Student: How does the starting nanobody sit on its target, a sigma-70 family RNA polymerase sigma factor from Bacillales?

Target: MNHKEIENLISDYSLMKREIIRLEELVHGIGGSASPSNDKLIAQYGLEAVMPKGSKEKSQIELKNLDRREQKLLKRIQVYQELIDFIEDAEELVNDTLQQMVYNCMMEGMSYRAIGKHLGISREKVRQTRDDLINHLCQNCQFCQSWRYLQYHKQYV

Starting binder: EVQLVESGGGLVQPGGSLRLSCAASGFIFKYNAMSWVRQAPGKGLEWVATISHKGDSTDYVDSVKGRFTISRDNAKKSLYLQMNSLRAEDTAVYYCAKALPLRYQVVIQYRGQGTLVTVSS

Predicted complex (target, then binder):
Amino acid sequence: MNHKEIENLISDYSLMKREIIRLEELVHGIGGSASPSNDKLIAQYGLEAVMPKGSKEKSQIELKNLDRREQKLLKRIQVYQELIDFIEDAEELVNDTLQQMVYNCMMEGMSYRAIGKHLGISREKVRQTRDDLINHLCQNCQFCQSWRYLQYHKQYV
Amino acid sequence: EVQLVESGGGLVQPGGSLRLSCAASGFIFKYNAMSWVRQAPGKGLEWVATISHKGDSTDYVDSVKGRFTISRDNAKKSLYLQMNSLRAEDTAVYYCAKALPLRYQVVIQYRGQGTLVTVSS
């Protein structure tokens, strides 16, 4: 198991969450004057305006019926969501309090120097704690199985 | 490859109950939201319910709220729909779906072949 890849994934959590928001806004065509493809996406996601108020957020679309650009954008969102879910579920497997705090700071995208300053510990202690939590995760069967499936199915972006 | 196999459909009288099951493979089930969608004869697809990857958040179309319960077992890679107080308008082919819930709609990425539910006297 590649510890550096796991470290990088956890540290990319905040970026992936922001990217999902950006991609969803792009799919909804938030520009003032939409192109023909943006108009198509806006109309498709604008079903809320014509639906009964009690059924808001309940419409559906099939991915296969969208054009290639729309499919690509939605597939990118889906990959990021799977990775985010994996990181969040892995957080629940970390039981040591200091390891939990370092994990959470990594998810926020903090540098190890900033984490040390925030937690009142040395950067060396932060790095040691990082290594310890990753080693702990790598000994967990559920974590390893999920990581292997992500690698095997090549679901990373 | 993604595979979704529905089961548990059948003929039932109004007011009756059915429990639908879906066996999933070919993807990381526990990191994906799942949905049930249905298609009545001669009609388009209708979204029925969605459940989050952990099972801690559920949402339903208004017409089935209080009667249907979506659930999942991530260890068994299975999705379920408990349908109570069935009505004639619930007659449809029910599809298990790998779903991406967005703010205003649910994207159906894959669905199975479906299982037929007929509610009739």

Tutor: Every structure and outcome here is computed, not measured. The binder's CDR3 loop pairs backbone to backbone with target residues Ser59 to Leu63, CDR1 lies near target Phe86 and Tyr149, and CDR2 faces an acidic patch. Numbering is sequential along each chain, without an antibody scheme. Mutations are always in the binder, and each trial is compared with the parent sequence, the best design so far.

Student: What about aspartate in place of Lys30, phenylalanine in place of Tyr31 and glycine in place of Leu102?

Tutor: Lys30 hydrogen-bonds to target Ser146, Tyr31 rests against target Asp85, Phe86, Asp89 and Ser146, and Leu102 touches target Glu24. The trial is predicted to diminish binding greatly. No reliable pose emerges, and any of the three could be responsible.

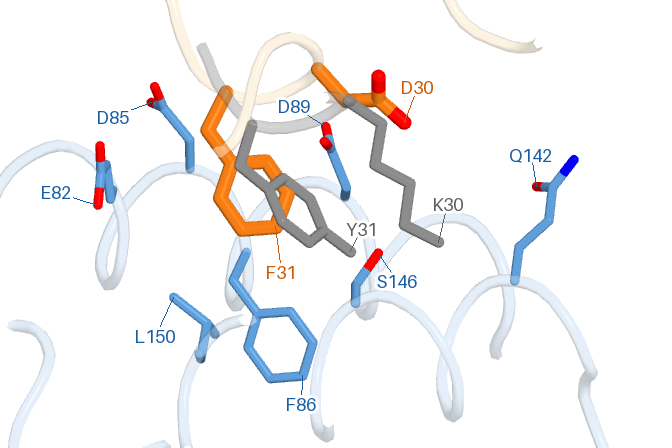
Phenylalanine in place of Tyr31 and aspartate in place of Lys30 near target Phe86 and Ser146, with old side chains gray, new ones orange and target residues blue. Here and below, any dashes link polar atoms that lie close in one sampled model; the description keeps to bonds found in a majority of the models.

Student: And phenylalanine in place of Tyr104, with arginine in place of Gln105?

Tutor: Tyr104 touches target His28, and Gln105 meets target Ser59 and Ile61. Predicted binding is about unchanged, so the parent sequence stays. In a shifted pose, Phe104 still meets target His28, suggesting the ring suffices for that contact, while Arg105 only grazes the target.

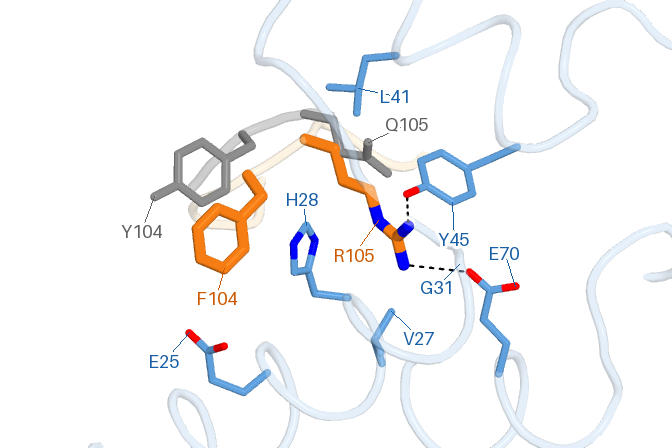
Arginine in place of Gln105 and phenylalanine in place of Tyr104 near target Val27 and His28, with the old binder overlaid on the new pose.

Student: What about arginine in place of Asn32 and histidine in place of Lys54?

Tutor: Asn32 hydrogen-bonds to target Glu82, and Lys54 forms salt bridges with target Asp89 and Glu92. This pair is expected to hurt. The binder sits differently, with Arg32 bridging to target Asp85, Glu88 and Asp89, and His54 lacking a steady partner. The new bridges apparently don't repay the losses.

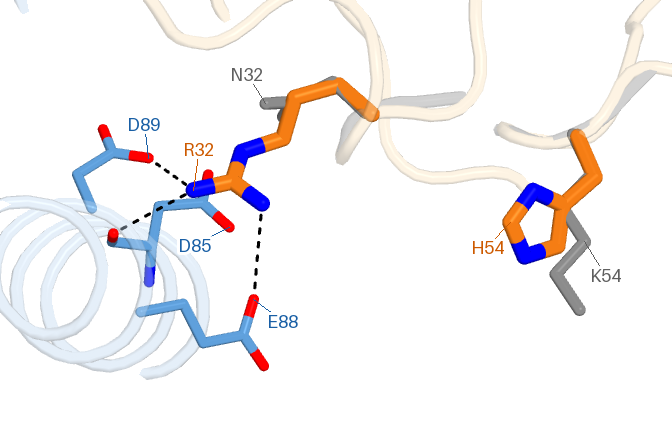
Arginine in place of Asn32 and histidine in place of Lys54 near target Asp85, Glu88 and Asp89, with the old binder overlaid on the new pose.

Student: And arginine in place of both His53 and Gln105, with methionine in place of Gln109?

Tutor: His53 touches target Asp85 and hydrogen-bonds to Asp89; Gln105 meets target Ser59 and Ile61, and Gln109 target Leu63. The set is expected to enhance affinity and becomes the parent sequence. Arg53 forms salt bridges with target Asp85, Glu88 and Asp89, Arg105 keeps target Ile61, and Met109 reaches target Leu63, Lys75 and Gln78. Better charge pairing and nonpolar packing may outweigh lost contacts with target Lys58 and Ser146.

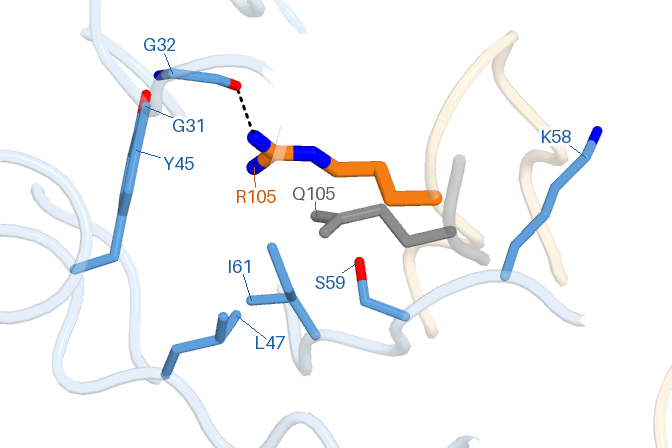
Arginine in place of Gln105 near target Ser59 and Ile61.

Student: What about alanine in place of Ile28 and threonine in place of Val106?

Tutor: Ile28 lies against target Tyr149, and Val106 pairs its backbone with target Ser59 and Ile61. The calculation favors this trial, and both mutations carry forward. Thr106 keeps the pairing as the pose shifts. The backbones of binder Phe27 and Ala28 now hydrogen-bond to target Tyr149, and binder Lys30 regains target Ser146. Perhaps the smaller alanine lets CDR1 settle closer.

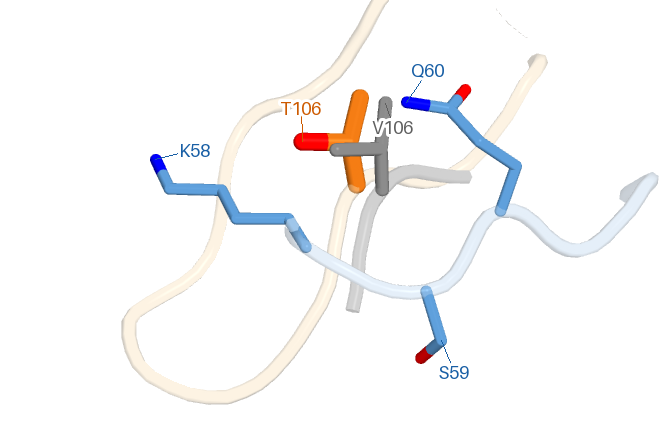
Threonine in place of Val106 near target Ser59 and Gln60.

Student: And leucine in place of Phe29, valine in place of Arg53 and aspartate in place of Thr106?

Tutor: Phe29 brushes target Tyr149, Arg53 bridges to target Asp85 and Asp89, and Thr106 pairs with the target strand. This is expected to be a much weaker binder, with no dependable pose. Valine cannot form salt bridges and aspartate generally suits strands poorly, so either may contribute.

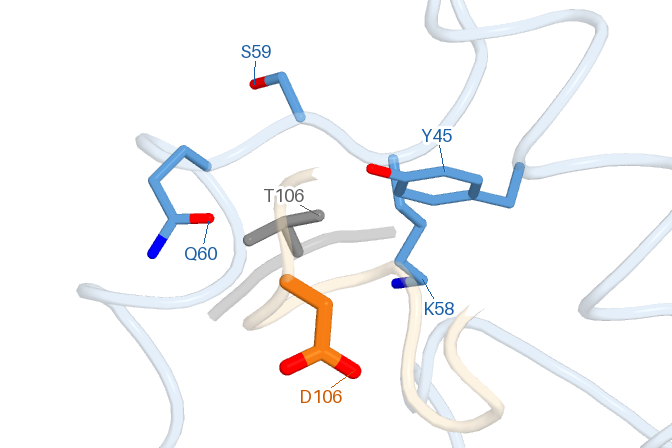
Aspartate in place of Thr106, with target Lys58, Ser59 and Gln60.

Student: How about threonine in place of Lys54, asparagine in place of Arg103 and phenylalanine in place of Val107?

Tutor: Lys54 bridges to target Asp89 and Glu92, and Arg103 to target Glu25, while Val107 nestles against target Ile61, Leu63 and Leu74. The mutations are expected to reduce affinity sharply. Placement becomes uncertain, possibly because favorable charges vanish and phenylalanine crowds the nonpolar patch.

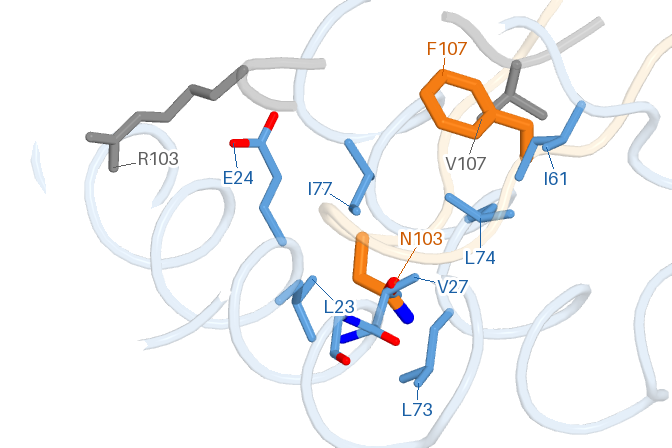
Phenylalanine in place of Val107 and asparagine in place of Arg103, overlaid on the earlier pose near target Glu24, Ile61 and Leu74.

Student: And leucine in place of Tyr31, with glycine in place of Pro101?

Tutor: Tyr31 contacts target Glu82, Asp85, Phe86 and Leu150; Pro101 has no consistent partner. The calculation strongly disfavors the pair and settles on no trustworthy pose. Losing the aromatic ring or loosening CDR3 could explain it.

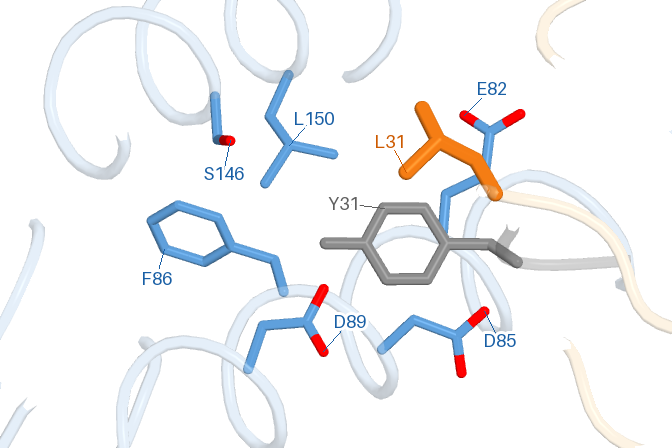
Leucine in place of Tyr31, with target Asp85, Phe86 and Leu150.

Student: What about isoleucine in place of Arg53 and glutamate in place of Ile108?

Tutor: Arg53 bridges to target Asp85 and Asp89; Ile108 pairs with the backbone of target Ile61 and Leu63 and touches Glu62. This trial is expected to hurt badly, leaving no convincing pose. Besides the lost arginine, binder Glu108 might repel target Glu62.

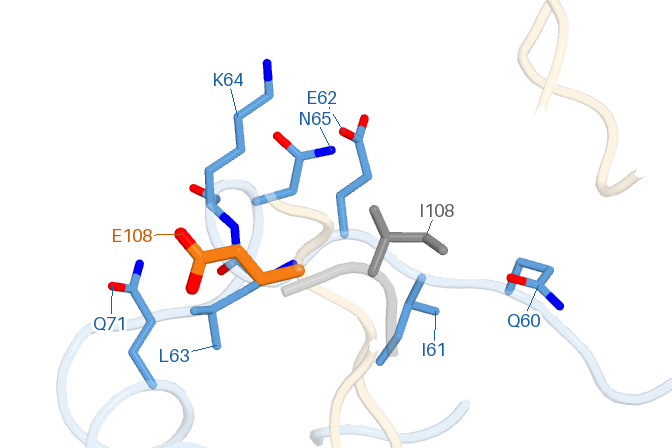
Glutamate in place of Ile108, overlaid on the earlier pose near target Ile61, Glu62 and Leu63.

Student: And tyrosine in place of Ala28, lysine in place of Arg53 and glutamine in place of Tyr104?

Tutor: Ala28 contacts target Tyr149, and Arg53 those same aspartates. Tyr104 hydrogen-bonds to target Glu25 and touches His28 and Ile42. A far weaker binder is expected. Tyr28 adds contacts, but Lys53 bridges only to target Asp85, Gln104 touches target Asp39 instead, and binder Lys54 loses target Asp89. A looser hold on the acidic patch is one possible cause.

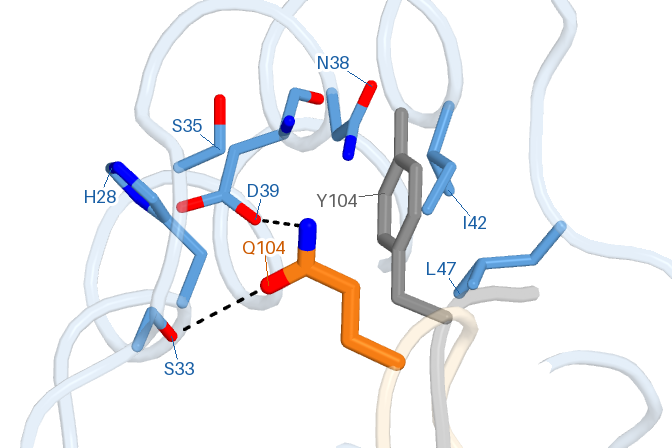
Glutamine in place of Tyr104, with target His28, Asp39 and Ile42.

Student: What about histidine in place of Lys30 and leucine in place of Val107?

Tutor: Lys30 hydrogen-bonds to target Ser146, and Val107 sits against target Ile61, Leu63 and Leu74. The pair is predicted to diminish binding substantially. Both replacements keep those partners, although binder Tyr31, Lys98 and Leu100 lose target Glu82, Gln78 and Leu74, respectively. Leucine may nudge its neighbors, but the contacts don't fully explain so large a drop.

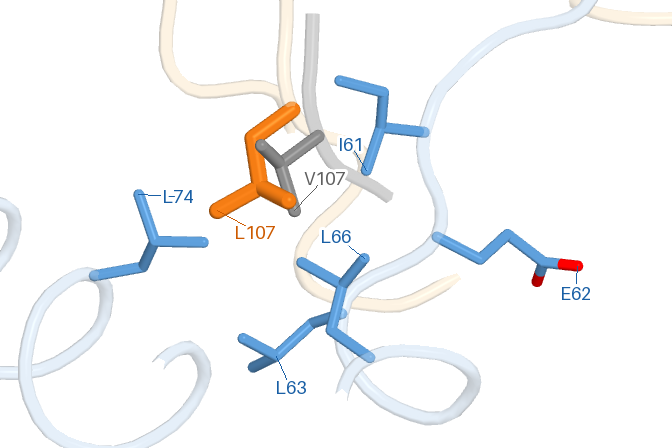
Leucine in place of Val107 near target Ile61, Leu63 and Leu74.

Student: And alanine in place of both Gly26 and Phe27, with leucine in place of Tyr104?

Tutor: The backbones of Gly26 and Phe27 hydrogen-bond to target His153 and Tyr149, respectively, and Tyr104 meets target Glu25, His28 and Ile42. This set is expected to reduce affinity. Neither alanine holds a steady contact, and Leu104 touches target His28 and Leu47 without bonding to Glu25. Lost hydrogen bonds in either loop may matter.

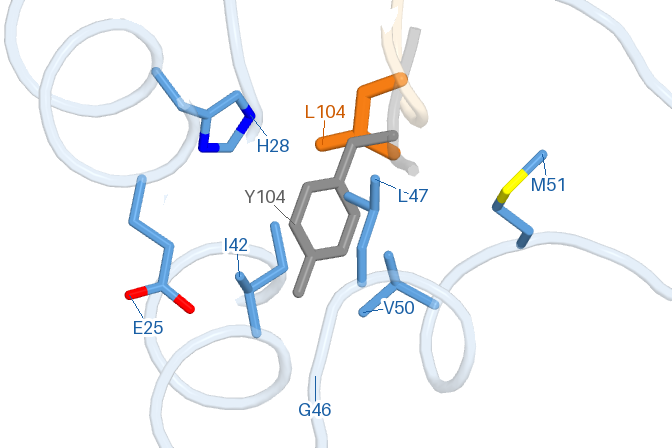
Leucine in place of Tyr104 near target Glu25, His28 and Leu47.

Student: How about isoleucine in place of Arg103, phenylalanine in place of Tyr104 and glutamate in place of Met109?

Tutor: Arg103 and Tyr104 both engage target Glu25, and Met109 lies against target Leu63, Leu74, Lys75 and Gln78. The trial is heavily disfavored by the calculation. The pose shifts, Ile103 and Phe104 both lose target Glu25, and CDR1 sheds hydrogen bonds. Glu109 hydrogen-bonds to target Gln78 but packs less widely. These losses probably add up.

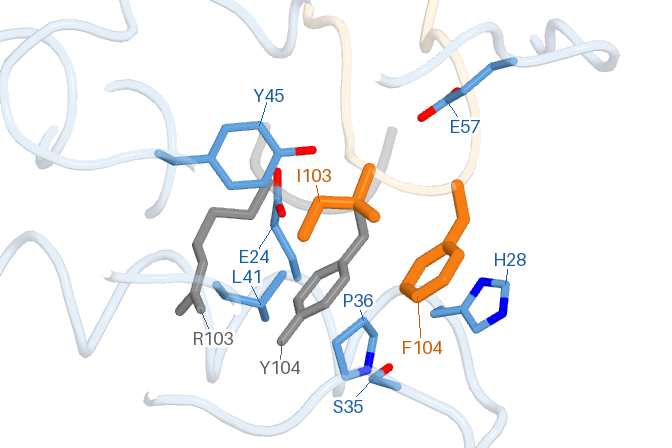
Phenylalanine in place of Tyr104 and isoleucine in place of Arg103 near target Glu24 and His28, with the old binder overlaid on the new pose.

Student: And aspartate in place of Leu102, with isoleucine in place of Arg105?

Tutor: Leu102 touches target Glu24 and Ile77, and Arg105 target Ile61. The mutations are expected to reduce affinity greatly. No reliable pose results; aspartate beside target Glu24 could be repulsive.

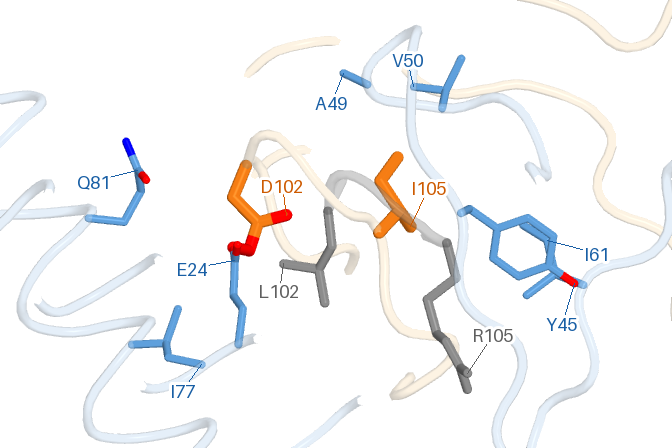
Isoleucine in place of Arg105 and aspartate in place of Leu102, with target Glu24, Ile61 and Ile77.

Student: What about aspartate in place of Ser57, valine in place of Ala99 and glutamine in place of Arg105?

Tutor: Only Arg105 has a steady partner, target Ile61. The trial is predicted to boost binding, and all three mutations are kept. The restored Gln105 touches target Ile61 and hydrogen-bonds to the backbone of target Val27, which may help. Asp57 and Val99 make no lasting target contact, so any contribution from them is unexplained.

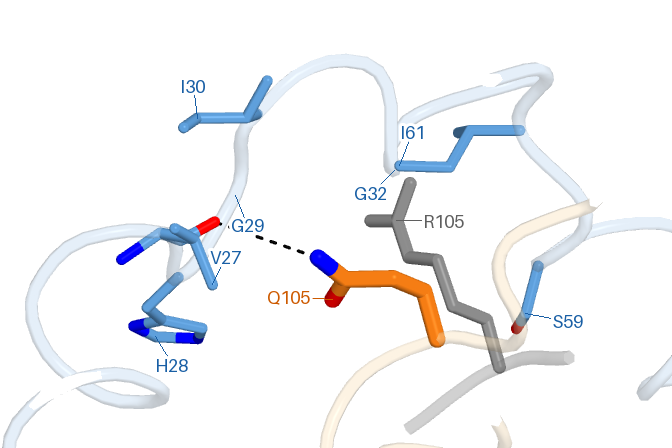
Glutamine in place of Arg105 near target Val27 and Ile61.

Student: Which design is best overall?

Tutor: That one, expected to be a far stronger binder than the starting design: EVQLVESGGGLVQPGGSLRLSCAASGFAFKYNAMSWVRQAPGKGLEWVATISRKGDDTDYVDSVKGRFTISRDNAKKSLYLQMNSLRAEDTAVYYCAKVLPLRYQTVIMYRGQGTLVTVSS

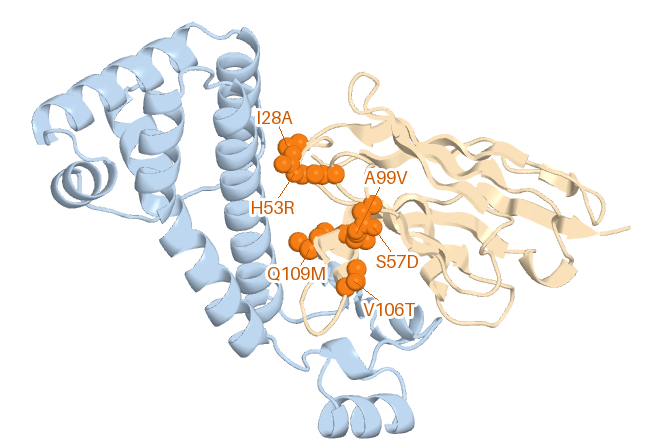
The final complex, with the target pale blue, the binder pale orange and side chains differing from the start as orange spheres.

Student: So what does this target want from a binder?

Tutor: The predictions favor strand-friendly residues at binder positions 106 to 108, pairing with target Ser59, Ile61 and Leu63, and nonpolar Leu100, Val107 and Met109 around target Leu63, Leu74 and Gln78. They favor positive Arg53 and Lys54 facing target Asp85, Asp89 and Glu92, with binder Arg103 and Tyr104 offering a charge and a hydroxyl to target Glu25. In CDR1, they favor small Ala28 beside target Tyr149 and aromatic Tyr31 against target Phe86.

Because mutations come in groups, each single-position preference is an inference. Still, the predictions argue against acidic residues at binder positions 102, 106, 108 and 109, extra bulk at 107, and removing positive charge from 53, 54 or 103.